The target is a response regulator transcription factor from the Terrabacteria group, possibly just one domain of it. Its site consisted of one face of a helix and a neighboring loop leading into another helix.

Target sequence: MCAIAASRVLVVEDDGTVRGFLGRALESGGYVPVPVRTGEEALQVLHAQRGIAAALIDGLLPDMHGVRLADAILDSPKGQSVAICFVSGAVHDPKAGAGGVSALGKPVRVAELLTAVDALVQWRRGGGSPPDQRRAALRHLEQEFLVGP

Starting binder: MSAKEKLKALLKKYSEKYYNMAEDILKDAAEEGDEDSVFYTVFYYYMQNVIDSLTEEDRKLYEELIEELQ

The two are predicted to dock like this:
Amino acid sequence: MCAIAASRVLVVEDDGTVRGFLGRALESGGYVPVPVRTGEEALQVLHAQRGIAAALIDGLLPDMHGVRLADAILDSPKGQSVAICFVSGAVHDPKAGAGGVSALGKPVRVAELLTAVDALVQWRRGGGSPPDQRRAALRHLEQEFLVGP
Amino acid sequence: MSAKEKLKALLKKYSEKYYNMAEDILKDAAEEGDEDSVFYTVFYYYMQNVIDSLTEEDRKLYEELIEELQ
Repeated sequence: MCAIAASRVLVVEDDGTVRGFLGRALESGGYVPVPVRTGEEALQVLHAQRGIAAALIDGLLPDMHGVRLADAILDSPKGQSVAICFVSGAVHDPKAGAGGVSALGKPVRVAELLTAVDALVQWRRGGGSPPDQRRAALRHLEQEFLVGP
Repeated sequence: MSAKEKLKALLKKYSEKYYNMAEDILKDAAEEGDEDSVFYTVFYYYMQNVIDSLTEEDRKLYEELIEELQ
């Protein structure tokens, strides 16, 4: 077991069953899930809490597109160090992105989720990436979500 | 055995760990009165973790069960 406090992972998913699945999968890998239903709730948690290492973001949320939430996270002072992983039905293959931005397809496998989150935590521990690189990676992945609401 | 019980048995055959995790989610949903909508989603998700390990016979069974339960 790592001697460092367990990494906290924001889980932004409006379907309670999928949110529960993601949370239990994260716990099985030693992470602490922080579950929310909406993009606005996610930003409130990011503002109020310390130690959010990563965010799993559904592609479409009740209040906004997941990419818009990712933009807002990158715009926030705390969000520059927060890894981003989309979890969306629009993604067919896992995307190992640059700049701490990646994507997984639904339904997601437990091992694939943990592999992706482990990699993102390592990216963060390695000092992260320049903001322009993170934004470029986000724009690239945005093309994978060009399916309308 | 119902389609639900057959799917539970199939997941348990290939992963007791994932079966137990799925059952825990179902227990929470049963207390909320949303068990049927939760059952399909949770077992569909966990079955993906074992789908590549299924024998040809069990793969056909799985596909029939999913079609029935959708």

The complexes were modeled, so every structure and outcome here was computed rather than measured. Each variant was built on and compared with the incumbent, the best design up to that point.

The first variant had methionine in place of Tyr18 and histidine in place of Asp52. Checked in silico, it looked like a major downgrade. The binder's Tyr18 had rested against the target's Val110, and Asp52 had formed a salt bridge with the target's Arg109. No reliable complex emerged, and either swap could have been responsible.

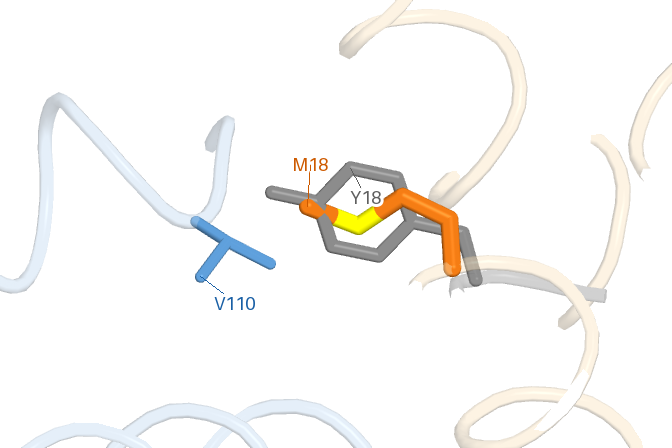
Methionine in place of Tyr18 near Val110, with the old side chain gray, the new one orange and the target blue. Only one of the repeated predictions is pictured each time, with dashes for its possible hydrogen bonds; only those that persist from model to model count as bonds in the text.

Under valine in place of Tyr44, predicted affinity went down sharply. This tyrosine, on the binder's third helix, had lain against the target's Pro107, and without it the binder could not be placed with confidence. Aromatic rings stack well on proline, and valine probably lacked the reach.

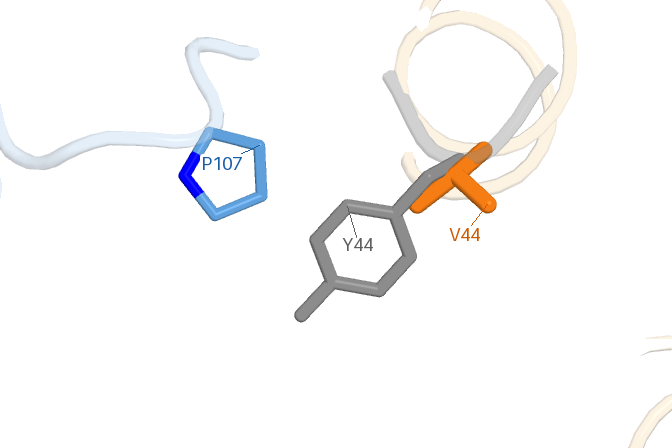
Valine in place of Tyr44, beside the target's Pro107.

Modeling suggested that, with glutamate in place of Ile25 and tyrosine in place of Val42, the binder lost much of its affinity. Ile25 had sat against the target's Phe21 and Arg24, while Val42 only grazed its Thr17. The variant had no dependable pose, perhaps from burying a charge, crowding in a ring, or both.

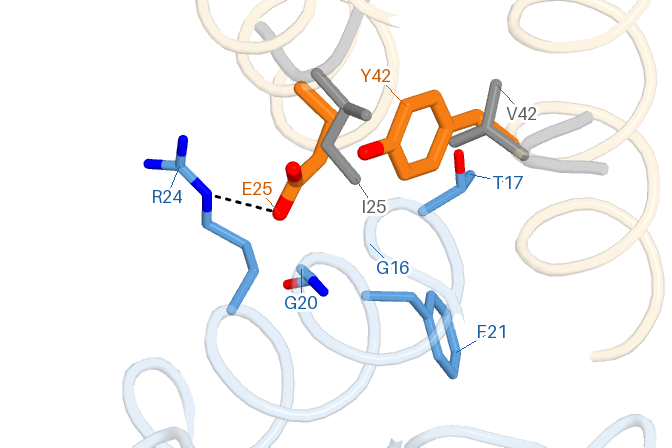
Glutamate in place of Ile25 and tyrosine in place of Val42, with the target's Gly16, Thr17, Gly20, Phe21 and Arg24.

In this model, glutamate in place of Asp24 and tryptophan in place of Tyr46 appeared to leave binding no better or worse. The longer acid kept the salt bridge to the target's Arg24, and the larger ring touched that arginine as well as Phe21. Both swaps preserved the local chemistry, and the incumbent stayed.

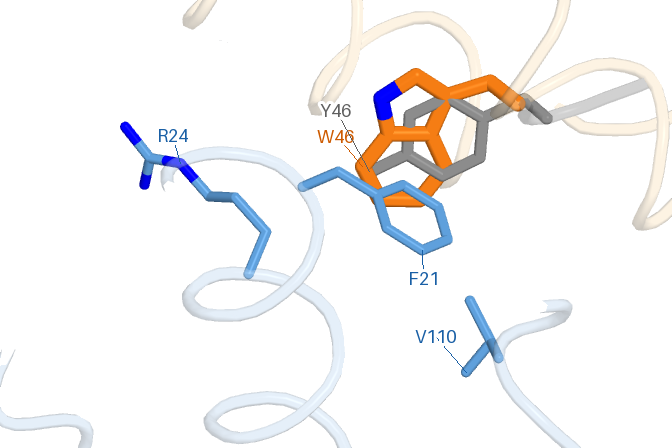
Tryptophan in place of Tyr46, with the target's Phe21, Arg24 and Val110.

Asparagine in place of Asp24 with phenylalanine in place of Tyr46 looked like a wash in silico. Asparagine still leaned on the target's Arg24 but gave up the salt bridge, while phenylalanine stayed against Phe21. Neither that bridge nor the tyrosine hydroxyl seemed essential, possibly because the binder's Asp28 also paired with Arg24.

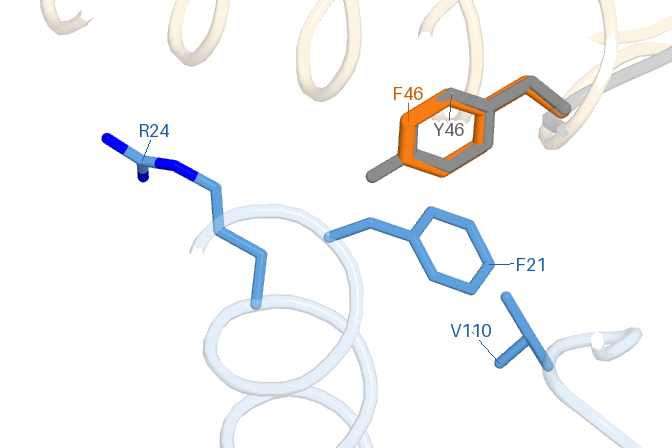
Phenylalanine in place of Tyr46, near the target's Phe21, Arg24 and Val110.

With glycine in place of Glu31, computed affinity went up. Neither residue made steady target contact from this binder loop, though contact with the target's Thr17 shifted from the binder's Val38 to Val42. Glycine may have eased the turn between helices, but the contacts did not explain the gain. This variant became the incumbent.

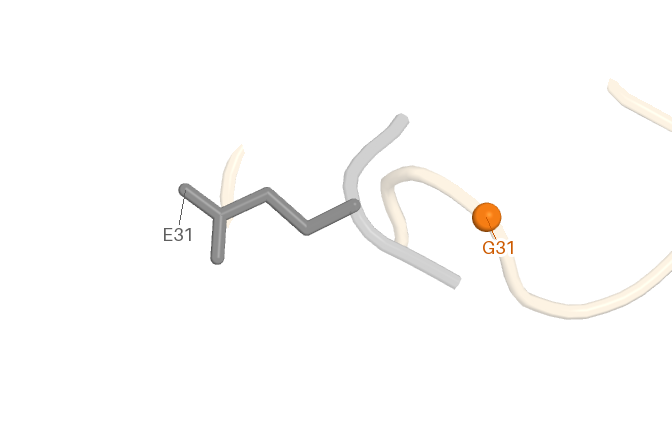
Glycine in place of Glu31, with the old binder laid onto the new pose and no target residue close enough to draw.

Modeling suggested that, given valine in place of Thr41 and leucine in place of Tyr44, the binder lost a great deal of affinity. The original residues had met the target's Thr17 and Pro107, respectively, and the variant found no trustworthy placement. Losing the ring again was a plausible cause, although the threonine swap could not be judged separately.

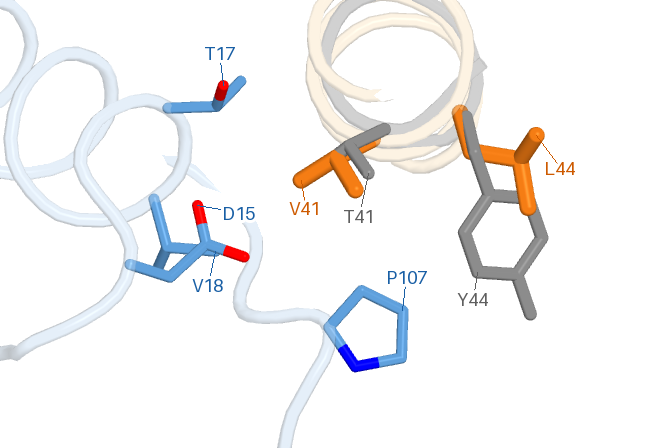
Valine in place of Thr41 and leucine in place of Tyr44, laid onto the earlier design's pose, with the target's Asp15, Thr17, Val18 and Pro107.

Valine in place of Ile25 and methionine in place of Phe43 appeared to leave the modeled binder better at binding. Valine kept isoleucine's contacts with the target's Gly20, Phe21 and Arg24, and position 43 remained without a steady partner. Elsewhere, the binder's Met21 reached the target's Ser28, its Glu32 paired with Arg37, and its Val42 eased off Thr17. The binder may have settled differently, but neither swap could be credited alone. Both were carried forward.

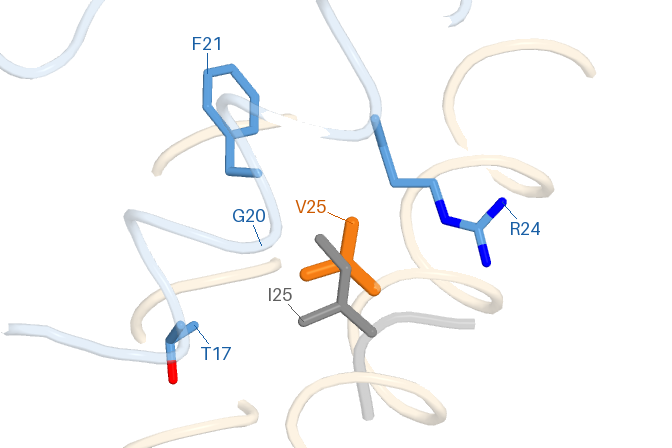
Valine in place of Ile25, with the target's Thr17, Gly20, Phe21 and Arg24.

Checked in silico, glutamate in place of Asp28 looked like a draw. Either acid formed a salt bridge with the target's Arg24, whose flexible side chain presumably absorbed the extra length. The incumbent kept aspartate.

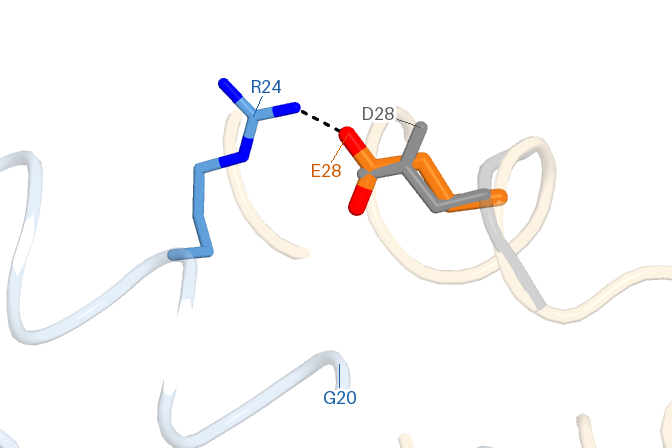
Glutamate in place of Asp28, near the target's Gly20 and Arg24.

Under threonine in place of Val38 and valine in place of Ile51, predicted affinity fell. Threonine sat more firmly on the target's Thr17, while position 51 still only brushed Arg109. However, the binder's Val25 lost the target's Phe21, and its Glu32 lost the bridge to Arg37. A peripheral contact seemed a poor trade for a central hydrophobic one.

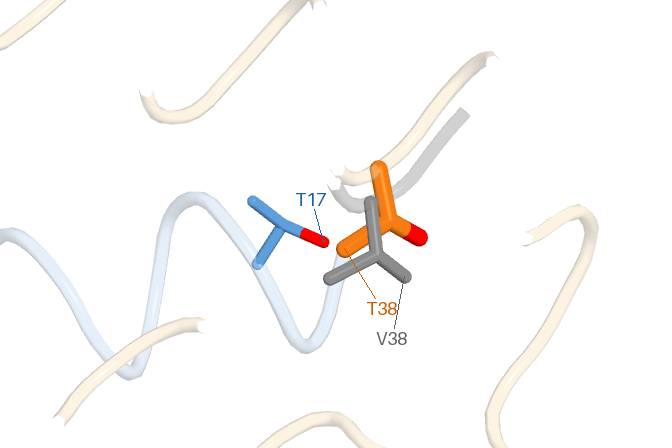
Threonine in place of Val38, beside the target's Thr17.

Modeling suggested that, with lysine in place of Tyr46, the binder suffered a large loss of affinity. Tyrosine had covered the target's Phe21, and lysine yielded no reliable complex. A positive charge was probably unwelcome on that nonpolar surface, so close to the target's Arg24.

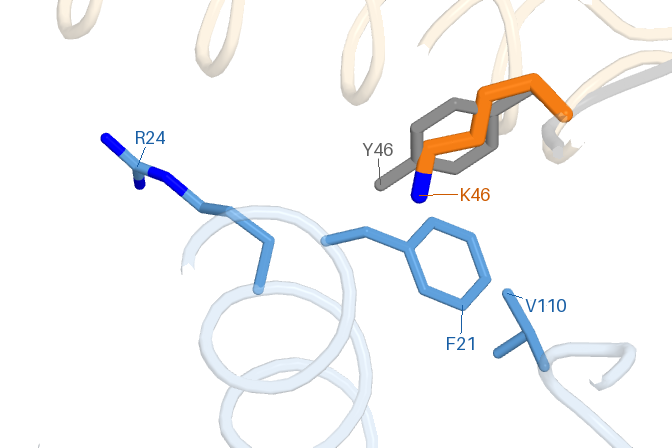
Lysine in place of Tyr46, laid onto the earlier design's pose, with the target's Phe21, Arg24 and Val110.

In this model, isoleucine in place of Val42 appeared to leave the binder far worse at binding. It turned a glancing touch on the target's Thr17 into real contact, while the binder's Glu32 lost its bridge to Arg37. Extra bulk may have nudged the helices out of position, though the contacts hardly accounted for so large a drop.

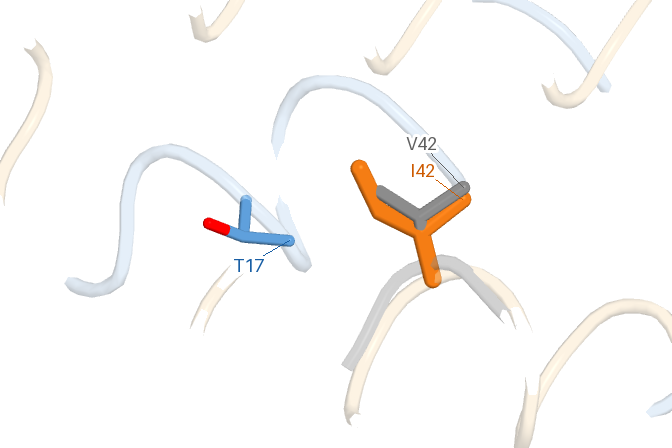
Isoleucine in place of Val42, beside the target's Thr17.

Leucine in place of Tyr46 looked like an upgrade in silico. Leucine kept the contact with the target's Phe21, and the binder's Met21 left the target's Ser28 for Ala25 and Val110. A more compact hydrophobic side chain perhaps let the surfaces fit together more closely. This variant took over as the incumbent.

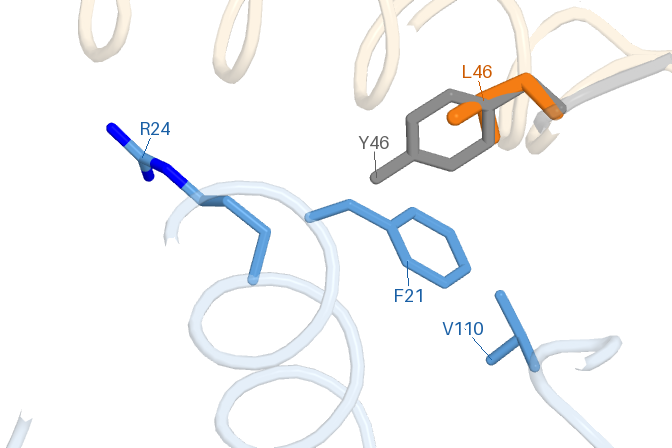
Leucine in place of Tyr46, with the target's Phe21, Arg24 and Val110.

With glutamate in place of Tyr18, computed affinity dropped steeply. The ring, on the binder's second helix, had covered the target's Val110, which glutamate scarcely reached. Together with the earlier methionine variant, this suggested a need for a broad, uncharged surface there.

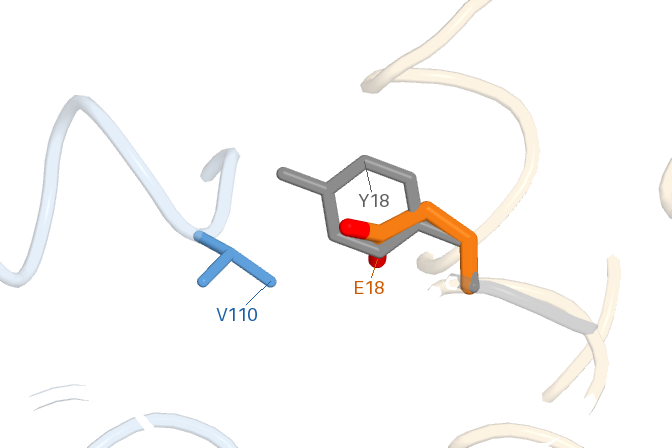
Glutamate in place of Tyr18, near the target's Val110.

Modeling suggested that, with methionine in place of Leu46, the binder retained its affinity. Methionine offered the target's Phe21 a similar nonpolar contact. The binder's Met21 lost Ala25 and Val110 without evident cost, so those contacts may not have explained leucine's earlier gain. Leucine stayed.

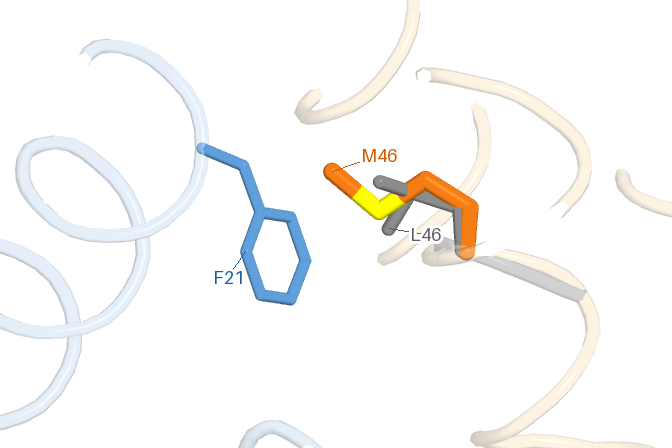
Methionine in place of Leu46, against the target's Phe21.

Glycine in place of Leu46 appeared to leave the modeled binder worse at binding. It made almost no contact with the target's Phe21. The incumbent's contacts from Ala29 to the target's Thr17, and from Glu32 to its Gly16 and Arg19, also disappeared. Removing the side chain likely left a gap, and glycine tends to weaken helices.

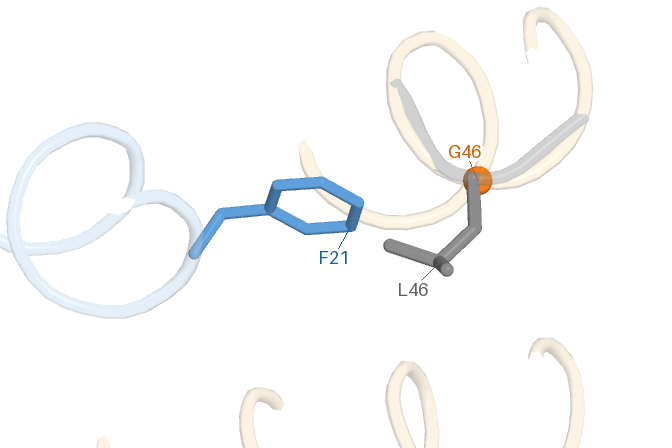
Glycine in place of Leu46, near the target's Phe21.

The best design overall carried valine in place of Ile25, glycine in place of Glu31, methionine in place of Phe43 and leucine in place of Tyr46. It was predicted to bind far better than the start, with a confidently modeled interface.

Final binder: MSAKEKLKALLKKYSEKYYNMAEDVLKDAAGEGDEDSVFYTVMYYLMQNVIDSLTEEDRKLYEELIEELQ

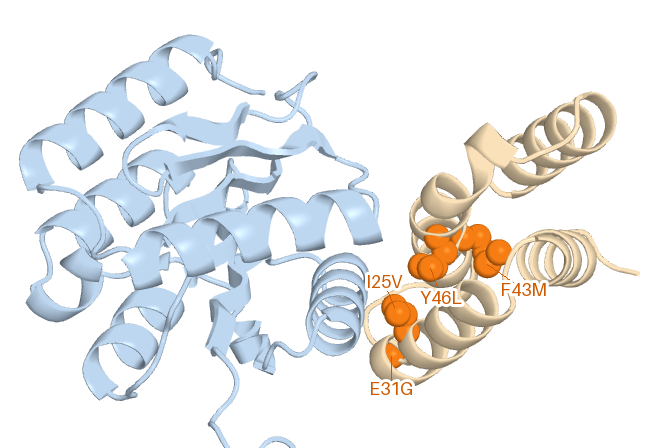
The whole final complex, with the target pale blue, the binder pale orange and side chains that differ from the start as orange spheres.

The predictions favored a hydrophobic center over the target's Phe21, supplied by the binder's Val25, Tyr45 and leucine or methionine at 46. They also favored tyrosines at binder positions 18 and 44, against the target's Val110 and Pro107. Around that center, acids met the target's arginines: Asp24 and Asp28 at Arg24, Glu32 at Arg19, and Asp52 at Arg109, with some latitude at 24 and 28. The binder's Gln48 and Asn49 added hydrogen bonds involving the backbone at the target's Arg109 and Val110, though neither was varied, nor was Tyr45. The things to avoid, by these predictions, were charge against the nonpolar patches, loss of either flanking ring, glycine at 46, and anything bulkier than valine at 42.